Q: A methionine on one of the target's helices lies against three phenylalanines of an antibody Fv. What are the molecules?

A: The target is formate dehydrogenase from an Actinomycetota bacterium, possibly just one domain. Every structure and binding effect here comes from a model, and none is an experimental observation.

Q: These are the starting sequences.
Target: MMFWQGFDVDVNVLIMMIQQIEKNVPNHGDVAEKIAGHIESFWAPAMRTQLYNYVSTHRSEFGFEIQQAIDLLHAKAKA
Antibody: VH: EVQLQESGTELVKPGASVKISCKASGYISSFDFMHWVKQRPEQGLEWIGYIVPVFDYAKYNEKFKVKATLTADQSSSTAYMQLNSLTSEDSAVYFCKRSNFGRGNIEYWGQGTTLTVSS VL: DIELTQSPSSLSASLGGKVTITCKASQDINDVLGWYQHKPGKGPRLLIHYASNLQPGIPSRFRGSGSGRDYSFSISNLEGGDIATYYCLQQQRGSTFGGGTKLEIK

The predicted pose of the binder on its target:
């Protein structure tokens, strides 16, 4: 699906979105996988890349589940 | 069905402030962005900024960062734009737009609010 | 800032004819360009997104093309309902509208 990537989404909004997703995912031991699955299904590639680049250089700002989710997404993109 | 309803036409004096509203039908999610666009009859369209109501987070076109203040009330599904220190350059039609980024390319537009700044 | 130079500023054409509008960006915008139709008393309507993709419900007689800095929009088989002002919009970096094209049909 071609996403209308025609509005410039502030990375701060992307950060708030992923933190809200994390808060809303029930903890059944698969939080990181559910976060990664949501991003893969609903976020445009440009948004995923922007988030990955930010988290990779600011890891201490994020909890373990978000860090793992981003690593899962990055590993899938390279496979 | 009407998805966005803007407040009515405004006639104001230079130097005053005005607050125009944009009421969305239905529930606003964290993926909903409320944009504002300025239209002057002979100069076309300019993007002002957006607010994400769930996060109360606004992003502005630098040109409008001092002129405009974007707010929202989630409980009433209403976005607001306040314009300060009005001059004749602010006379325009102002549109709100609702986009839901998580649902692809869907967007809705308000009917426009005409603002006239006169002495 | 990315500037969009939209040409022409106005057009007059016949029913059933074809018109072409161009939009040139001051730098590469990677196809992140939309085309809008605006009629008085209504909000703008998105016709084409990402340079060439029709929005749902938009007839195929509306067409967008181009790449890089140079983009085109055309309307074939012109109808009276096509009387409007048309705008390009880039969103690669910020948001910038073109100057608009007023279309009249005689």
């Amino acid at each position: 699906m071609m996403f209308w990537q025609g509005f410039d989404v502030d990375v701060n909004v992307l950060i708030m979105m992923i933190q809200q997703i994390e808060k809303n995912v029930p903890n059944h031991g698969d939080v990181a996988e559910k976060i990664a699955g949501h991003i893969e299904s609903f976020w445009a590639p440009a948004m995923r890349t922007q988030l990955y680049n930010y988290v990779s250089t600011h890891r201490s700002e994020f909890g373990f589940e978000i860090q793992q989710a981003i690593d899962l997404l990055h590993a899938k993109a390279k496979a | 069905e009407v998805q966005l309803q803007e407040s009515g036409t405004e006639l104001v004096k230079p130097g005053a402030s005005v607050k125009i509203s944009c009421k969305a039908s239905g529930y606003i999610s964290s993926f909903d962005f409320m944009h504002w666009v300025k239209q002057r009859p002979e100069q076309g369209l300019e993007w002002i900024g957006y607010i994400v109501p769930v996060f109360d987070y606004a992003k502005y076109n630098e040109k409008f960062k001092v002129k405009a203040t974007l707010t929202a009330d989630q409980s009433s599904s209403t976005a607001y734009m306040q314009l300060n220190s009005l001059t004749s350059e602010d006379s325009a039609v102002y549109f709100c737009k609702r986009s839901n980024f998580g649902r692809g390319n869907i967007e809705y537009w308000g009917q426009g609010t005409t603002l006239t700044v006169s002495s | 800032d990315i500037e969009l130079t939209q040409s022409p500023s106005s057009l007059s054409a016949s029913l059933g004819g074809k018109v072409t509008i161009t939009c040139k960006a001051s730098q590469d915008i990677n196809d992140v360009l939309g085309w809008y139709q605006h009629k008085p008393g209504k909000g703008p309507r998105l016709l084409i997104h990402y340079a060439s993709n029709l929005q749902p419900g938009i007839p195929s007689r509306f067409r967008g093309s181009g790449s890089g800095r140079d983009y085109s929009f055309s309307i074939s088989n012109l109808e009276g309902g096509d009387i409007a002002t048309y705008y390009c919009l880039q969103q690669q970096r910020g948001s910038t509208f073109g100057g608009g094209t007023k279309l009249e049909i005689k």
How do they meet?

A: Numbering is sequential along each chain, and residues without a VH or VL label are the target's. The methionine is M17, touched by VH F31, F33 and F55. VH Y57 and K59 bond to D10, while both antibody chains contact the loop bearing W4 and F7.

Q: What does VH F101→M do?

A: Predicted binding stays about the same. This CDR-H3 residue keeps M47 and trades F7 and V9 for M17, apparently an even exchange of hydrophobic contacts. Phenylalanine stays.

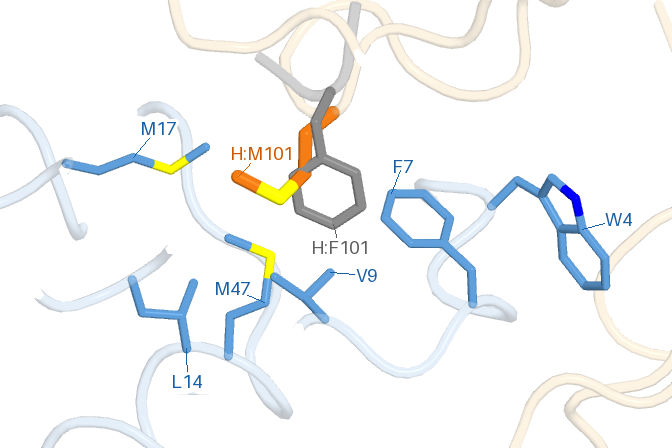
VH F101→M near F7, V9, M17 and M47, with the old side chain gray, the new one orange and target residues blue. Dashes in these pictures mark polar contacts in a single prediction; the discussion ignores those that don't recur across predictions.

Q: And VH S30→F + VH G102→S?

A: The pair is predicted to boost binding and becomes the best design so far. In CDR-H1, serine only grazes M17 and Q20, whereas phenylalanine lies against both and reaches I21. Position 102 brushes F42 either way. Covering more nonpolar helix surface probably helps, though this variant cannot separate the replacements.

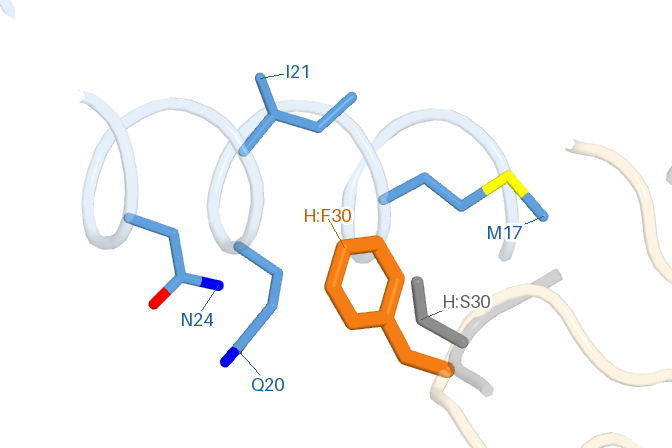
VH S30→F beside M17, Q20, I21 and N24.

Q: What about VH F30→V?

A: Valine is predicted to diminish binding, so phenylalanine remains. It loses I21 and hardly reaches M17 and Q20. Being hydrophobic seems insufficient without the size to span this patch.

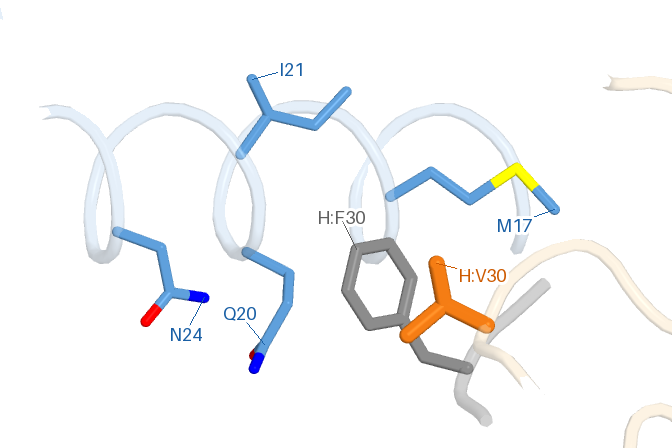
VH F30→V beside M17, Q20, I21 and N24.

Q: How does VH F55→S + VL L89→R fare?

A: It is predicted to diminish binding sharply and is dropped. Beforehand, VH F55 in CDR-H2 covers M16 and M17, and VL L89 skims W4. The variant has no reliable modelled placement, so its contacts are unknown. Losing the ring or putting a charge near the tryptophan could each be costly.

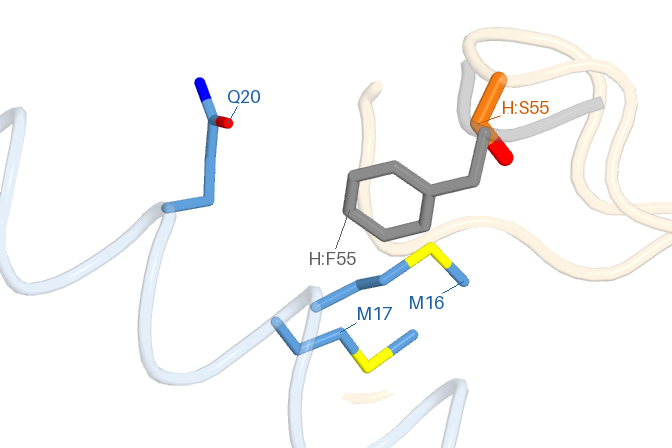
VH F55→S with M16, M17 and Q20.

Q: What happens with VH F101→L?

A: Leucine is predicted to boost binding, giving a new best design so far. It touches M17, W43 and M47, just as phenylalanine does at this stage, so the contacts do not explain the gain. Its compact, branched shape may fit better than a ring or methionine's longer chain.

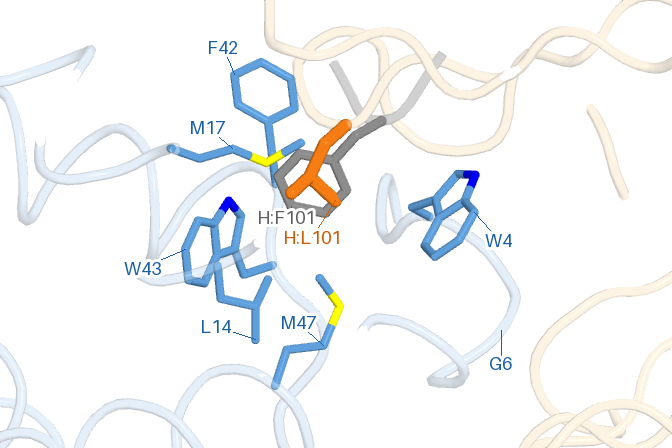
VH F101→L among M17, F42, W43 and M47.

Q: And VH R103→T + VL R93→K?

A: Together they are predicted to boost binding, and both carry forward. Threonine keeps arginine's faint contact with F42 and adds one with Q5. In CDR-L3, lysine just reaches D8, where arginine has no steady contact. Elsewhere, VH K59 gains a salt bridge to D10, and the VH N100 backbone hydrogen-bonds to Q5. The benefit may be indirect, and neither replacement can be credited alone.

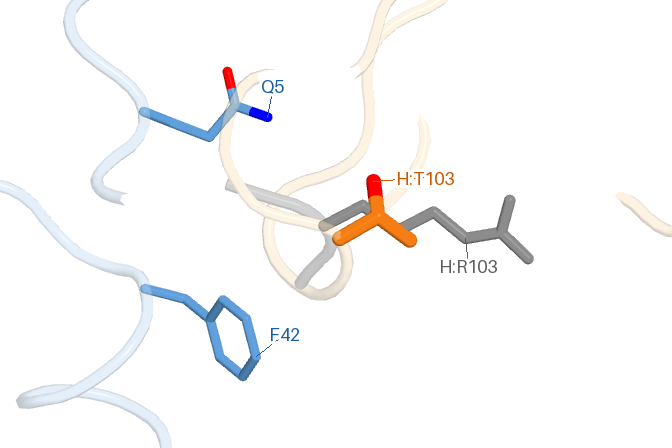
VH R103→T near Q5 and F42.

Q: What does VH A58→T + VH G104→P do?

A: This variant is predicted to diminish binding greatly and is set aside. Position 58 has no steady target contact in either form. Proline in CDR-H3 meets F3 and F42, but the backbone hydrogen bonds from VH G104 and N100 to Q5 disappear.

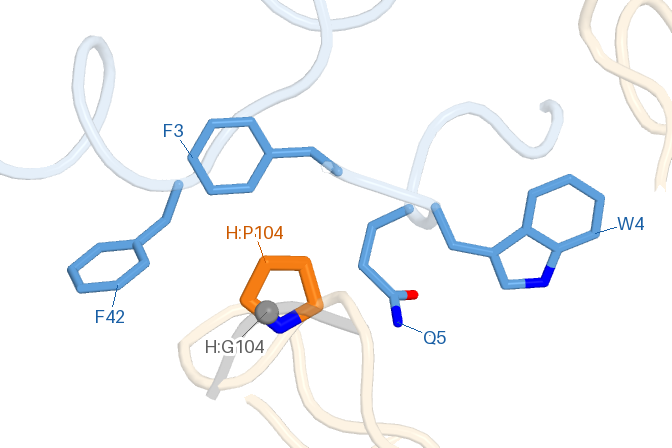
VH G104→P near F3, W4, Q5 and F42.

Q: And VH G104→P alone?

A: It too is predicted to diminish binding greatly, so proline suffices for a large loss and glycine stays. The ring lies against F3 and W4, and both bonds to Q5 vanish again. Proline lacks a backbone NH and restricts the chain, so it probably distorts a loop shape that glycine allows.

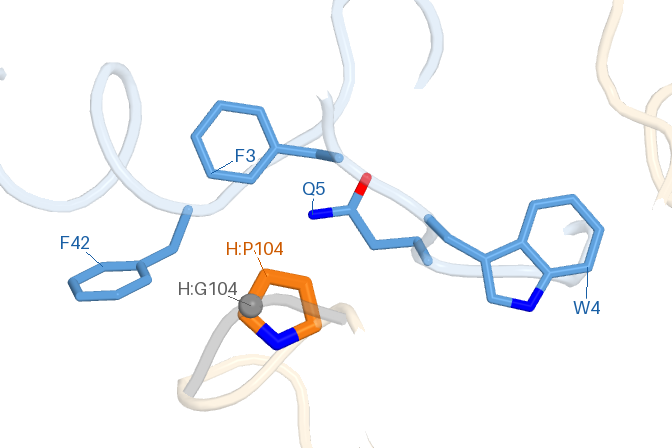
VH G104→P with F3, W4, Q5 and F42.

Q: What about VH S102→D + VL Q92→Y?

A: The combination is predicted to diminish binding and is not kept. Serine only brushes H38 and F42, while aspartate presses against H38 and hydrogen-bonds to it. VL position 92 stays at the fringe of D8. VH K59 loses its salt bridge to D10, but which replacement hurts is unclear.

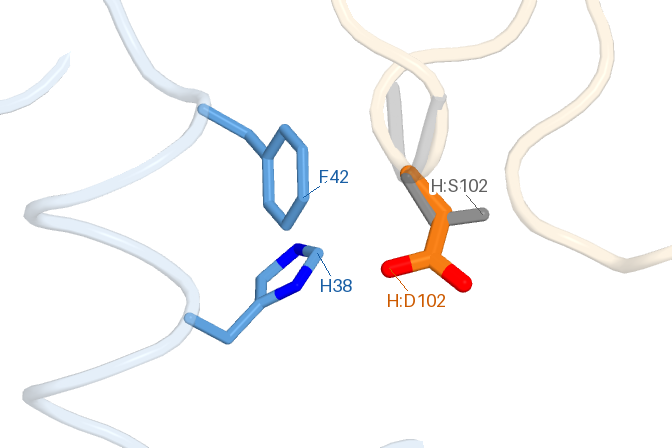
VH S102→D beside H38 and F42.

Q: How does VH F30→N fare?

A: Asparagine is predicted to diminish binding steeply and is discarded. It gives up I21 and scarcely touches M17 and Q20, while VH L101 loses W43. A short polar side chain seems a poor cover for this largely nonpolar patch.

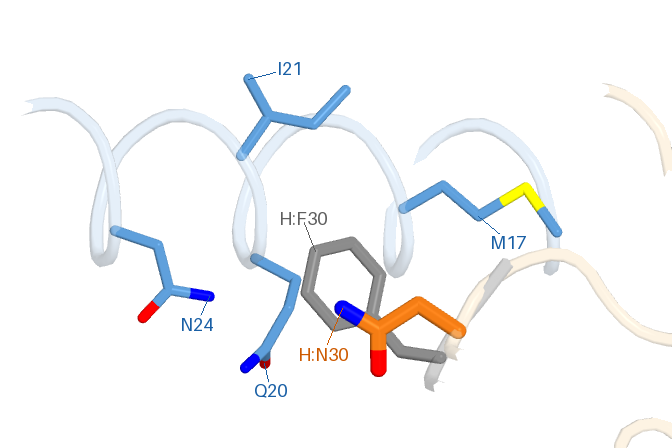
VH F30→N beside M17, Q20, I21 and N24.

Q: And VH F30→K?

A: Lysine is also predicted to diminish binding heavily, so phenylalanine stays. It leaves M17 and I21 and merely grazes Q20 and N24. Length apparently cannot substitute for a broad hydrophobic face.

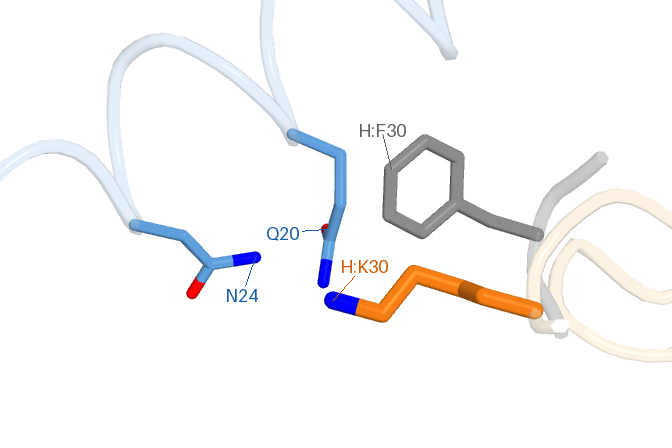
VH F30→K near Q20 and N24, with the old binder overlaid on the new pose.

Q: What happens with VH G104→P + VL Q92→Y?

A: The pairing is predicted to diminish binding severely and goes no further. Proline again meets F3 and W4 at the expense of the bonds to Q5. Tyrosine, like glutamine, hardly touches D8 and offers no evident compensation.

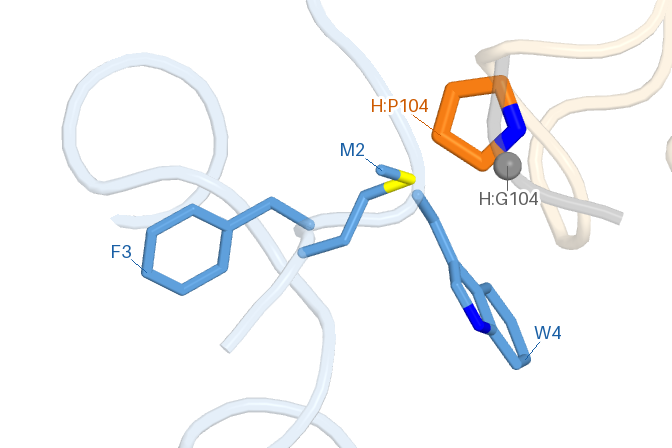
VH G104→P near M2, F3 and W4, with the old binder overlaid on the new pose.

Q: What does VH L101→E + VL Y50→H do?

A: It is predicted to diminish binding by a wide margin, and neither replacement is kept. Glutamate retains M17, hydrogen-bonds to W43 and gains F3, but loses Q5 and M47. In CDR-L2, tyrosine's contact with G6 gives way to histidine's with M2, W4 and F7, while VH F33 and H35 lose F7. A charge in leucine's hydrophobic surroundings is a plausible cause, though not an isolated one.

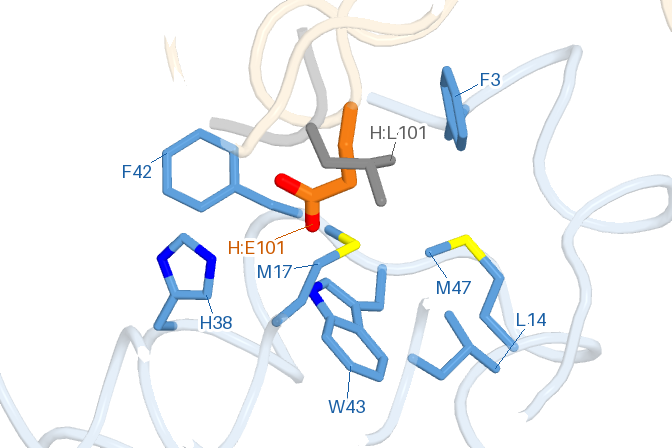
VH L101→E among F3, M17, W43 and M47.

Q: And VH S102→D + VL N30→D?

A: Predicted binding is essentially unchanged, so the best design so far stands. Aspartate again turns serine's light touch on H38 into a hydrogen bond, and VL position 30 makes no steady contact before or after. This hints that VL Q92→Y drives the earlier loss with VH D102.

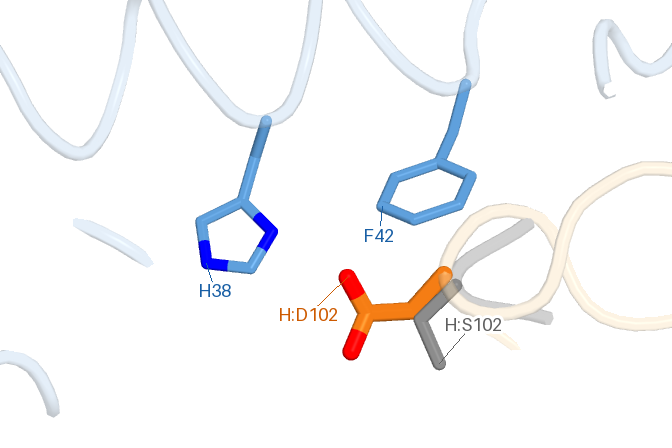
VH S102→D with H38 and F42.

Q: What about VH S102→H + VL Y50→T?

A: Binding is predicted to hold level, and the pair is not adopted. Histidine lies more fully against H38 and F42 than serine does, while threonine leaves G6 and only skims W4. VH K59 trades its D10 salt bridge for a hydrogen bond to the D8 backbone. Gains and losses may cancel.

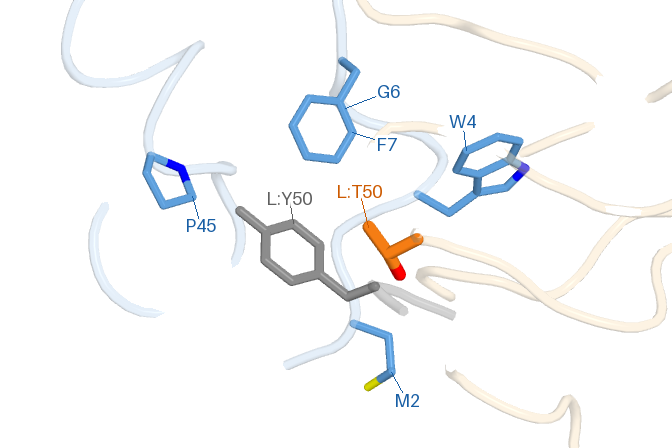
VL Y50→T near M2, W4, G6 and F7.

Q: How does VH Y57→K + VL V32→T fare?

A: Predicted binding barely moves, and the variant is not kept. Lysine in CDR-H2 retains tyrosine's contacts with V13 and M16 but loses N12 and the hydrogen bond to D10. In CDR-L1, threonine touches F7 instead of valine's G6. VH S99 hydrogen-bonds to Q5 in place of VH N100 and G104, suggesting that those particular bonds are replaceable.

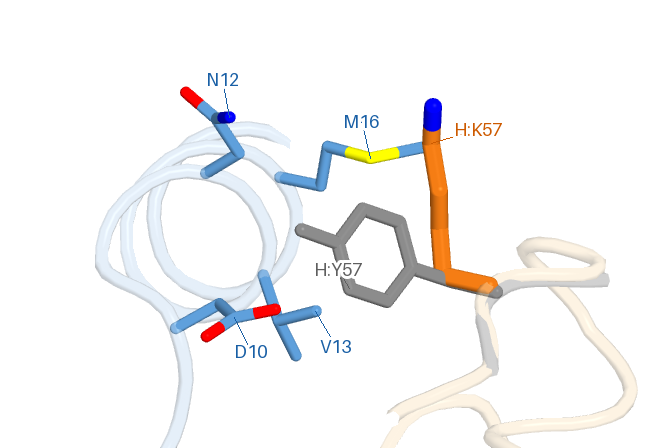
VH Y57→K beside D10, N12, V13 and M16.

Q: Which design is best overall?

A: The one carrying VH S30→F + VH F101→L + VH G102→S + VH R103→T + VL R93→K. It is predicted to bind far better than the start, with moderate confidence in the modelled interface.
Final sequence: VH: EVQLQESGTELVKPGASVKISCKASGYISFFDFMHWVKQRPEQGLEWIGYIVPVFDYAKYNEKFKVKATLTADQSSSTAYMQLNSLTSEDSAVYFCKRSNLSTGNIEYWGQGTTLTVSS VL: DIELTQSPSSLSASLGGKVTITCKASQDINDVLGWYQHKPGKGPRLLIHYASNLQPGIPSRFRGSGSGRDYSFSISNLEGGDIATYYCLQQQKGSTFGGGTKLEIK

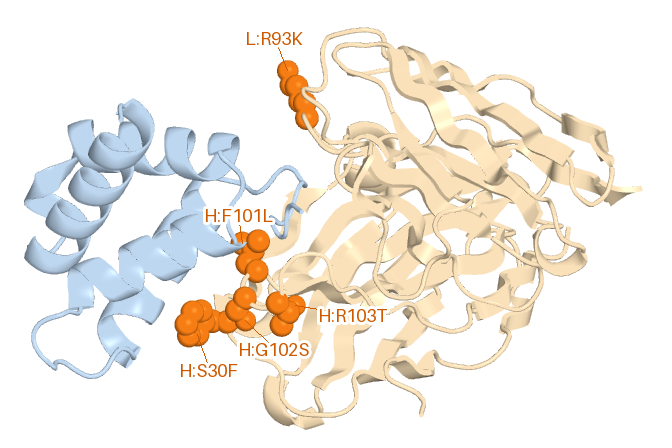
The final complex, with the target pale blue, the binder pale orange and side chains that differ from the start as orange spheres.

Q: What does this target want from a binder?

A: The predictions favor hydrophobic cover around M17: a large aromatic at VH 30 spanning M17, Q20 and I21, and leucine at VH 101 against M17, W43 and M47. VH F33 and F55 extend that cover toward F7 and M16, though neither is tested alone. Glycine at VH 104 appears to suit the loop beside Q5. At the polar edge, VH K59 pairs with D8 and D10, while VH 57 and 102 seem more tolerant.

The predictions disfavor small, polar or charged residues at VH 30 and proline at VH 104. Less certainly, since they appear only in pairs, they also argue against glutamate at VH 101, tyrosine at VL 92, and serine at VH 55 together with arginine at VL 89.